# Substitutions in a minibinder against a DUF4268 protein

The target is a DUF4268 domain-containing protein from Bacteroidota.

Target sequence: MYGKAEAAQLRQAFWTTFGQYMAPVPSAEGETINWINYRTGLKHVQLRMRTEGRRATIGLELVHPDADIRALHFEQLQALSNMLPPVPGQSWDWQPDAEENGQPMSRVQQQLDGVSPLNREDWPALISFFKPRLLALDEFWSQARYPLEDLM

Starting binder sequence: NNDNEFLEVPKSVLMVFFGSIDQESPEYKDAQGVYEKVLKAKDDAIVKVPKKVLKIVVDELDMYGIDSPGHTEEELKEALKVFKELKKALK

Folding the sequences together gives this model.
């Protein structure tokens, strides 16, 4: 399909561009990492950047299938919320009960509306949204993973 | 073929799988050749993938989840469905 194939190429081009932009940036621990395929090191804990329609989101997601365990892990992360760097103009949204693509989860995220990778003029706004928030979440995780790992 | 060391997976699903893993890691050297073959396949192709390679990919996805930000919600849903089926088939 014309629109489907072109849209797929544009989405891929955006994420390739963002990945290239982030490649020289070290993690909070001073490591060279793959920012697009971020590895938290803990099962059922993931860092996700999403675009859908005219919306972008970035967050840390807890996807343990047992809701009680997921709630325990979320409470631990939220107790450490002071370690999550603020990003000017928006507060982090702590959602104990969320869902994505039929998958229940808990998450902490930020959202930008009115942007799409299918519009190249939006790319600077998308990059400006994702980069500082990705760095903030990575910094948070560099400290928060250890207390969470101890609960596992 | 009674001794099938391959499983058939749609290219569209494999693109999501490989988009969800870090293929530059040393652990995924064996997967790199399969990924290059998948890239060259036609968009609607069903690709035969060695079980050994699929197990590496599926184990990584089981640990870190399916995370391919260049793909649509529908593509991610289909990939998750196939992933669950492959987990059972790969034991």
């Amino acid at each position: 399909m014309y629109g489907k194939a072109e849209a797929a190429q544009l989405r891929q081009a955006f994420w390739t561009t963002f990945g290239q932009y982030m490649a020289p940036v070290p993690s909070a621990e001073g490591e060279t990492i793959n920012w697009i395929n971020y590895r938290t090191g803990l099962k059922h804990v993931q860092l996700r950047m999403r675009t859908e329609g005219r919306r972008a989101t970035i967050g840390l997601e807890l996807v343990h299938p047992d809701a009680d365990i997921r709630a325990l892990h979320f409470e631990q992360l939220q107790a450490l919320s002071n370690m999550l760097p603020p990003v000017p103009g928006q507060s982090w949204d702590w959602q104990p009960d969320a869902e994505e693509n039929g998958q229940p989860m808990s998450r902490v995220q930020q959202q930008l509306d009115g942007v799409s990778p299918l519009n190249r003029e939006d790319w600077p706004a998308l990059i400006s949204f994702f980069k500082p928030r990705l760095l903030a979440l990575d910094e948070f995780w560099s400290q928060a993973r250890y207390p969470l790992e101890d609960l596992m | 073929n009674n001794d099938n060391e391959f499983l058939e997976v749609p290219k569209s699903v494999l693109m999501v799988f490989f988009g969800s893993i870090d293929q530059e890691s040393p652990e995924y050297k064996d997967a790199q050749g399969v990924y290059e073959k998948v890239l060259k396949a036609k968009d609607d192709a069903i690709v035969k993938v060695p079980k050994k390679v699929l197990k590496i990919v599926v184990d990584e996805l089981d640990m870190y989840g399916i995370d391919s930000p260049g793909h649509t919600e529908e593509e991610l849903k289909e990939a998750l469905k196939v992933f669950k089926e492959l987990k059972k088939a790969l034991k």

All structures and binding outcomes described here are computed predictions, not measurements.

1. Does L80→R, in the binder's fourth helix, raise, lower or preserve binding, given a starting design with no reliably placed contacts? It raises predicted binding, and this variant becomes the parent sequence. The binder now takes a defined position, but R80 makes no consistent contact with the target, so contacts do not explain the gain.

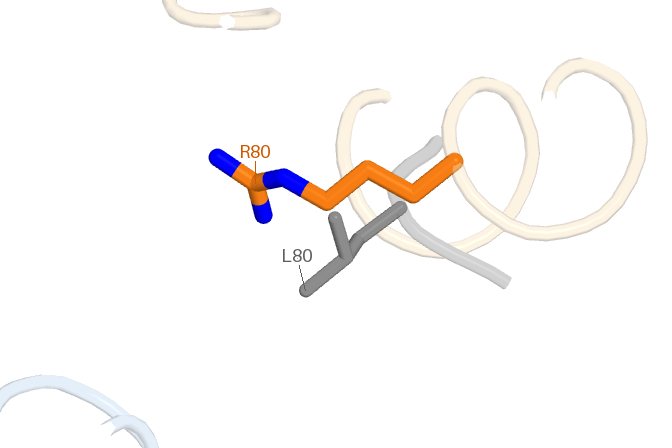
L80→R is shown with the old side chain gray and the new one orange; target residues, blue in close-ups, are too distant to appear here. These views use one predicted model apiece and draw its polar contacts as dashes; the text goes by what most predictions agree on, which may be fewer bonds.

2. Is E27→G/E73→Q good or bad for binding, when loop residue E27 forms a salt bridge with target R39, and E73 in helix 4 rests against and hydrogen-bonds to target N101? Very bad, by prediction, and the parent sequence stays. The binder no longer docks convincingly. Glycine cannot pair with R39, a plausible cause, though either substitution could contribute.

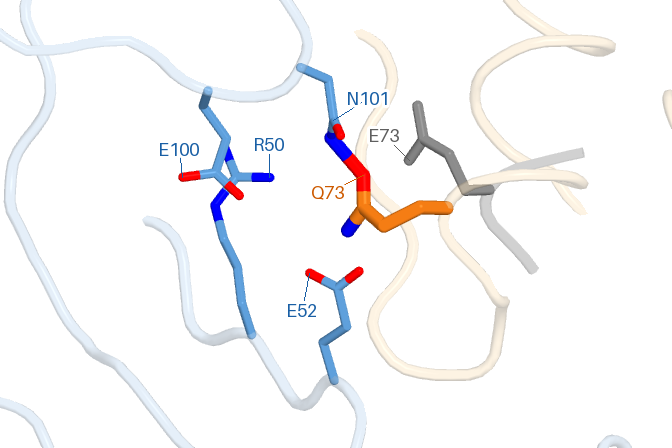
E73→Q is shown with target R50, E52, E100 and N101.

3. Will the target be bound less tightly after E27→M/P69→V, which replaces the partner of target R39 and a loop proline lying against target W15 and I36? Yes, far less tightly in the prediction, and neither substitution is kept. No dependable binding position emerges. Methionine lacks the charge for a salt bridge, and valine may loosen a backbone that hydrogen-bonds to W15.

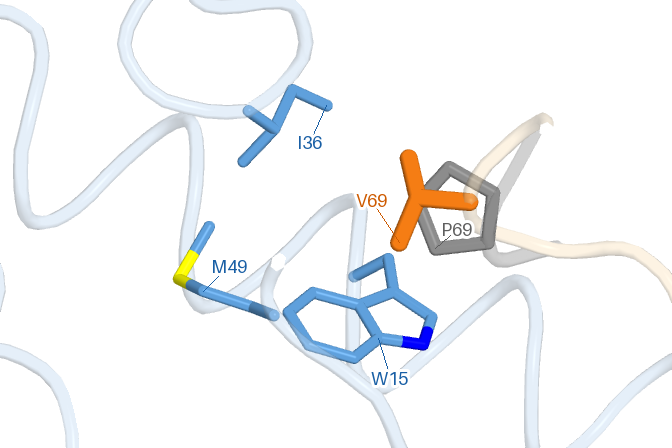
P69→V is shown with target W15, I36 and M49.

4. What would you expect from S20→A/G70→F, where S20 in helix 1 grazes target N37 and loop residue G70 only brushes target Q12 and W15? Expect much stronger binding; both substitutions join the parent sequence. F70 settles against target Q12, W15 and I36, while A20 still only grazes N37 and binder S25 loses a hydrogen bond to target R39. An aromatic ring covering nonpolar surface is a likely benefit, although this round isolates neither substitution.

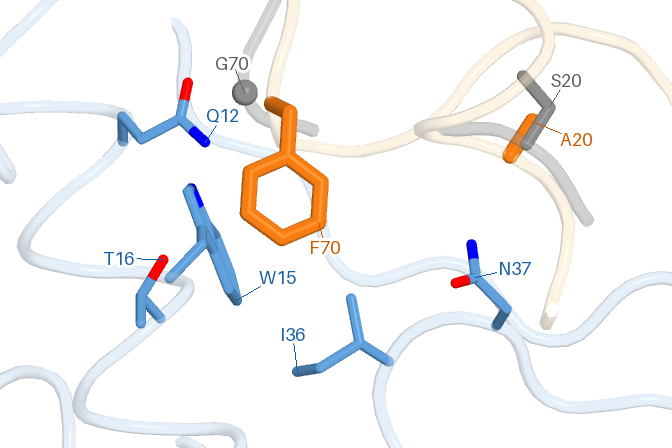
S20→A/G70→F is shown with target Q12, W15, T16, I36 and N37.

5. Does M63→Y/T72→Q raise, lower or preserve binding, with M63 in helix 3 leaning on target L42 and K43, and loop residue T72 just reaching target R11? It roughly preserves predicted binding, so the parent sequence stands. Y63 retains the packing and hydrogen-bonds to the target backbone at G41 and K43, while Q72 lies against R11. Binder A20 and E74 gain polar contacts too. The cost of displacing water may offset these additions.

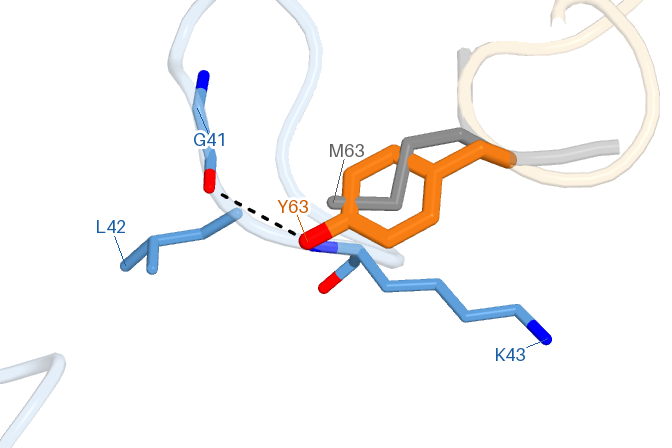
M63→Y is shown with target G41, L42 and K43.

6. Is E27→Q/H71→E good or bad for binding, when E27 pairs with target R39 and loop residue H71 skims target R11? Very bad, as modelled, and the pair is dropped. The binder has no clear placement. Glutamine keeps glutamate's shape without its charge, which suggests that the salt bridge matters, although E27 has not been changed alone.

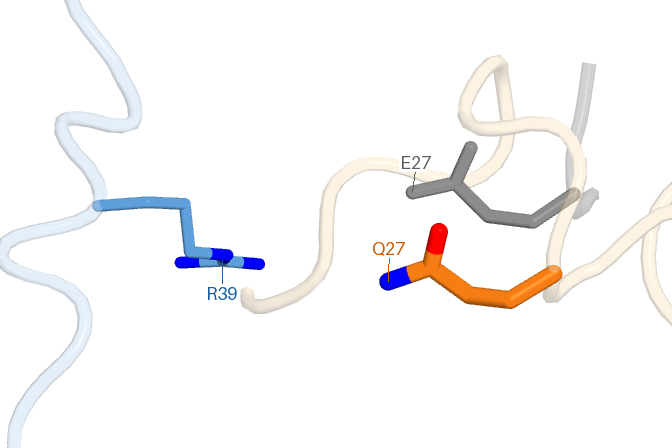
E27→Q is shown with target R39.

7. Will the target be bound less tightly after A20→L/D22→Y, given that A20 lightly touches target N37 and loop residue D22 sits against target N34? Yes, predicted binding is far weaker, and the parent sequence is unchanged. The complex cannot be modelled with confidence. The larger side chains may crowd this target loop, and D22's hydrogen bond to N34 is probably forfeited.

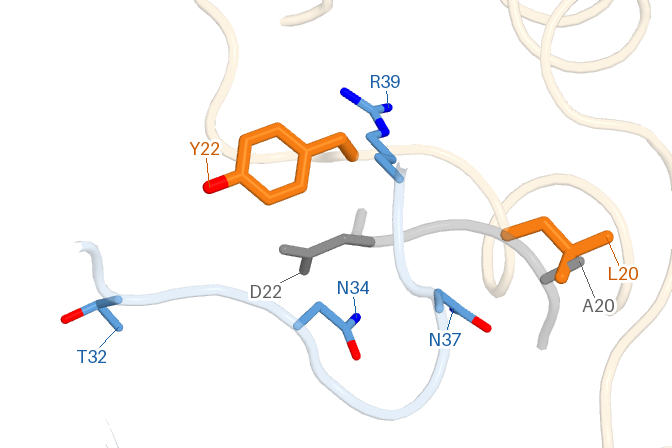
A20→L/D22→Y is shown with target T32, N34, N37 and R39.

8. What would you expect from the loop substitutions Y28→F/D67→N, where Y28 brushes target R39 and D67 forms salt bridges with target R48 and R50? Expect stronger binding; both are carried forward. N67 stays against R48 and hydrogen-bonds to it and to target Q46, while F28 has no lasting target contact. Binder Y64 loses a backbone hydrogen bond to R48, and binder R80 now lies near that like charge. A neutral amide, able both to donate and to accept hydrogen bonds, may suit this strand, but F28 could also help indirectly.

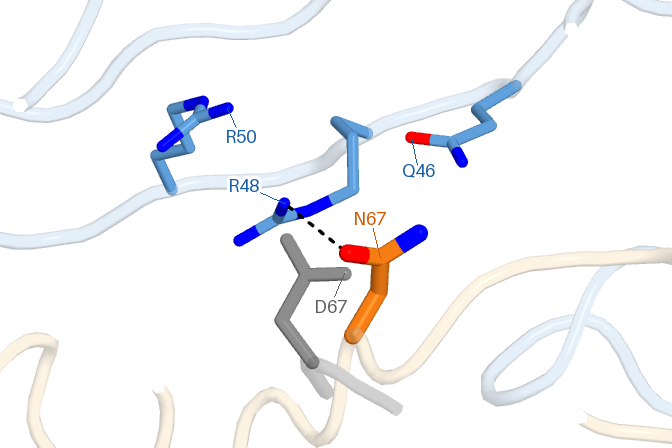
D67→N is shown with target Q46, R48 and R50.

9. Does N1→S/E73→N raise, lower or preserve binding, when the binder's N1 has no regular partner and E73 now pairs with target R48 and R50 besides contacting N101? It leaves predicted binding about the same and is not adopted. S1 is likewise unengaged. N73 gives up the salt bridges but keeps the N101 contacts and hydrogen-bonds to target E52, which may compensate.

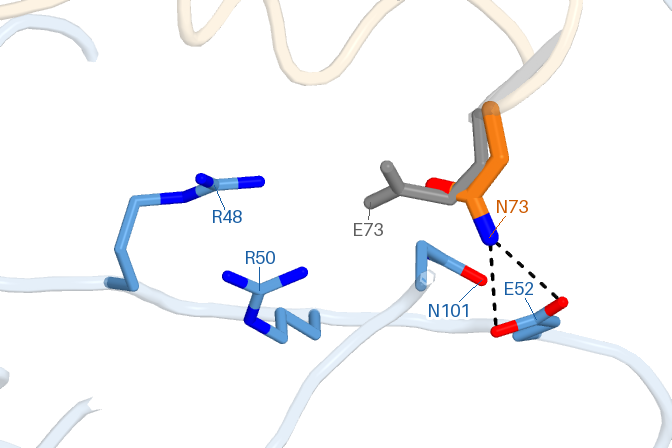
E73→N is shown with target R48, R50, E52 and N101.

10. Is I21→V/L76→Y good or bad for binding, with loop residue I21 grazing target N37 and L76 in helix 4 just reaching target R48? Bad, by prediction, so the parent sequence remains. Y76 lies against R48, and V21 skims target N37 and R39. However, binder D22 loses target N34, binder E27 loses its salt bridge, and binder E73 approaches the like-charged target E100. These shifts probably outweigh the added packing.

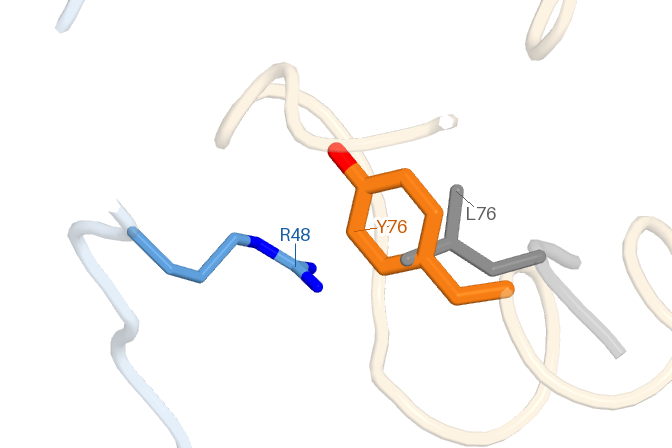
L76→Y is shown with target R48.

11. Will the target be bound less tightly after E60→N, at a helix 3 position that forms another salt bridge with target R39? Yes, far less tightly as computed, and the substitution is discarded. The shorter, neutral N60 hardly reaches R39. Binder D22 loses its hydrogen bond to target N34 and binder M63 leaves target L42, though binder I21 gains a backbone hydrogen bond to target N37. This lone substitution suggests that the salt bridge steadies the surrounding interface.

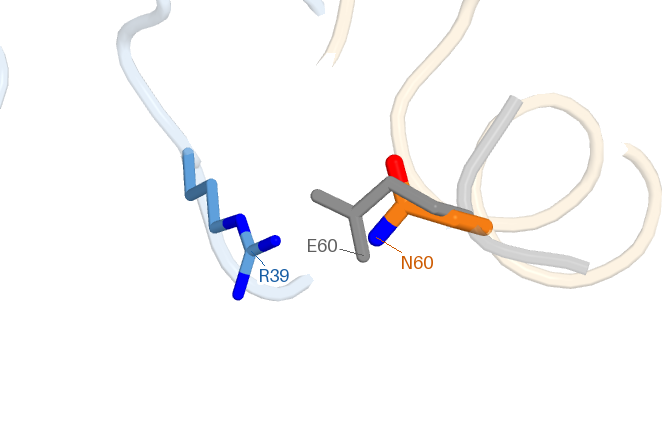
E60→N is shown with target R39.

12. What would you expect from M63→R/E73→R, where M63 rests on target L42 and K43, and E73 engages target R48, R50 and N101? Expect much weaker binding; neither is retained. The binder finds no reliable position. Both arginines would bring positive charge toward positive target side chains, making repulsion the likely cause.

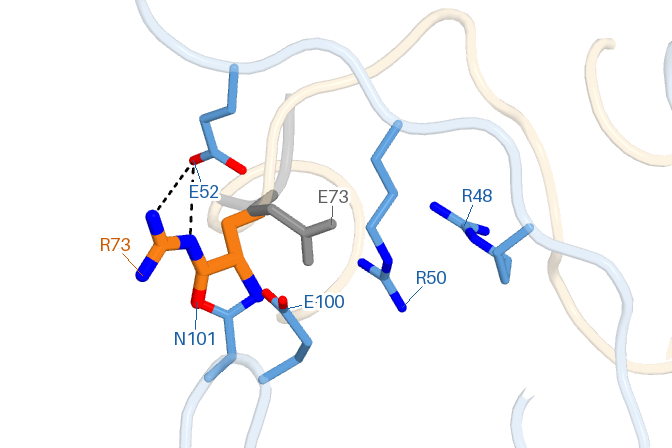
E73→R is shown with target R48, R50, E52, E100 and N101.

13. Does Y64→D/P69→G raise, lower or preserve binding, when Y64 in helix 3 covers target R39 and G41, and P69 meets target W15 and I36? It sharply lowers predicted binding, and the parent sequence holds. No trustworthy arrangement of the complex remains. Both substitutions remove packing surface, and glycine probably makes the loop more flexible; their effects cannot be separated here.

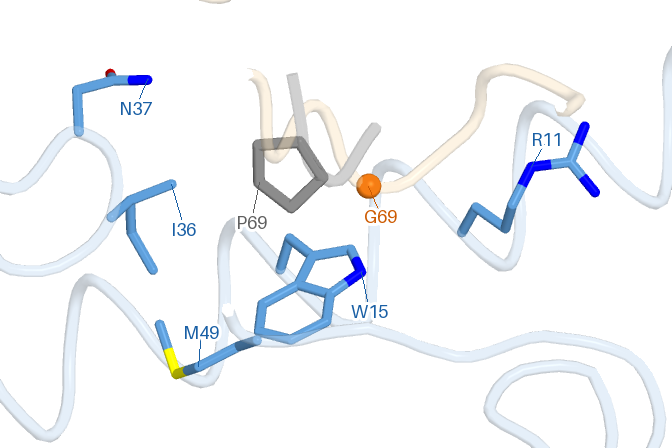
P69→G, overlaid on the parent sequence's pose, is shown with target R11, W15, I36, N37 and M49.

14. Is P69→L alone good or bad for binding, given the proline's packing against target W15 and I36 and its backbone hydrogen bond to W15? Bad, as modelled, so proline stays. L69 keeps those contacts and adds target M49. Elsewhere, a backbone hydrogen bond to target N37 passes from binder G19 to A20, binder E27 loses its salt bridge, and binder Y64 leaves target G41. Proline's compact, rigid ring may seat the whole binder better.

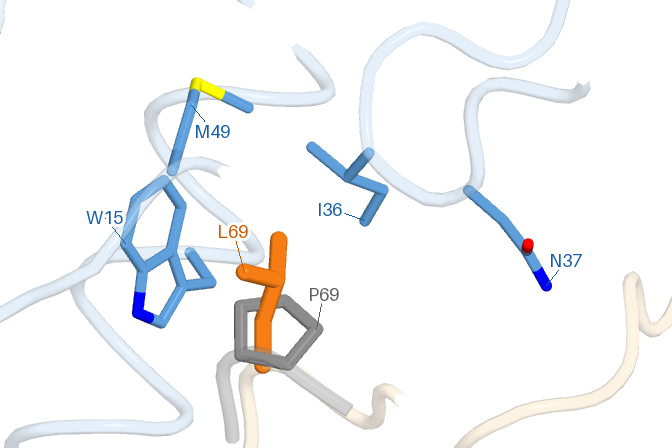
P69→L is shown with target W15, I36, N37 and M49.

15. Will the target be bound less tightly after N67→E/F70→I, where N67 hydrogen-bonds to target Q46 and R48, and F70 spans target Q12, W15 and I36? Yes, far less tightly by prediction, and both are set aside. E67 trades those hydrogen bonds for a salt bridge with R48, and I70 loses Q12. Binder A20 and S68 gain hydrogen bonds, but binder D22 loses target N34 and binder E27 its salt bridge. The altered loop may shift the binder at the expense of distant contacts.

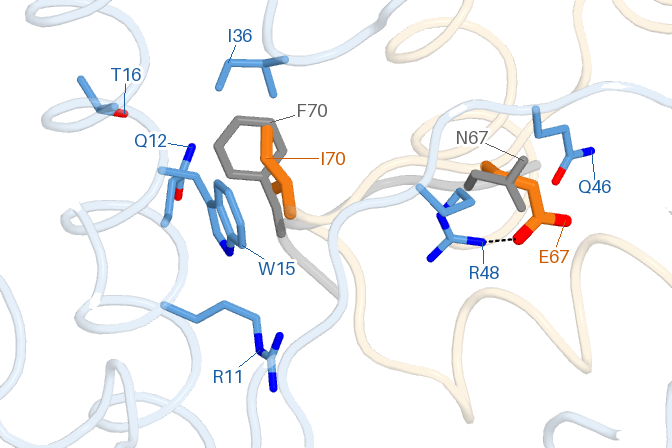
N67→E/F70→I is shown with target residues including Q12, W15, I36, Q46 and R48.

The best design in the series carries S20→A/Y28→F/D67→N/G70→F/L80→R. It has a confidently modelled interface and is predicted to bind far better than the start.

Final sequence: NNDNEFLEVPKSVLMVFFGAIDQESPEFKDAQGVYEKVLKAKDDAIVKVPKKVLKIVVDELDMYGINSPFHTEEELKEARKVFKELKKALK

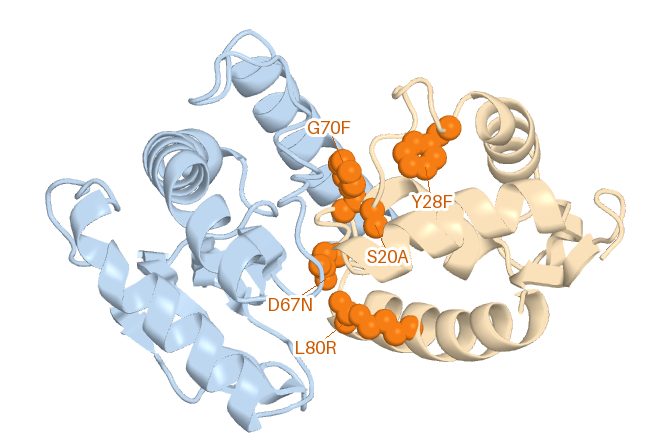
The whole final complex is shown with the target pale blue, the binder pale orange, and side chains that differ from the start as orange spheres.

What does this target want from a binder? The predictions favor glutamates at binder positions 27 and 60, both pairing with target R39, with the cleanest evidence at 60. Against target W15 and I36, they favor a rigid proline at 69 and, judging from paired substitutions, an aromatic ring at 70.

Along the target strands bearing Q46, R48 and R50, the favored designs use polar side chains: asparagine at binder position 67, and glutamate or asparagine at 73. Against the target loop from R39 to K43, they place methionine or tyrosine at 63 and tyrosine at 64. Near target N34 and N37, they keep a small residue at 20 and aspartate at 22. Arginine at binder position 80 helps predicted binding for reasons its contacts do not reveal.

The predictions disfavor neutralizing the partners of target R39, placing arginines at binder positions 63 and 73 together, enlarging 20 and 22 together, and replacing the proline at 69. They also give little reward for an extra local contact when established contacts elsewhere are lost.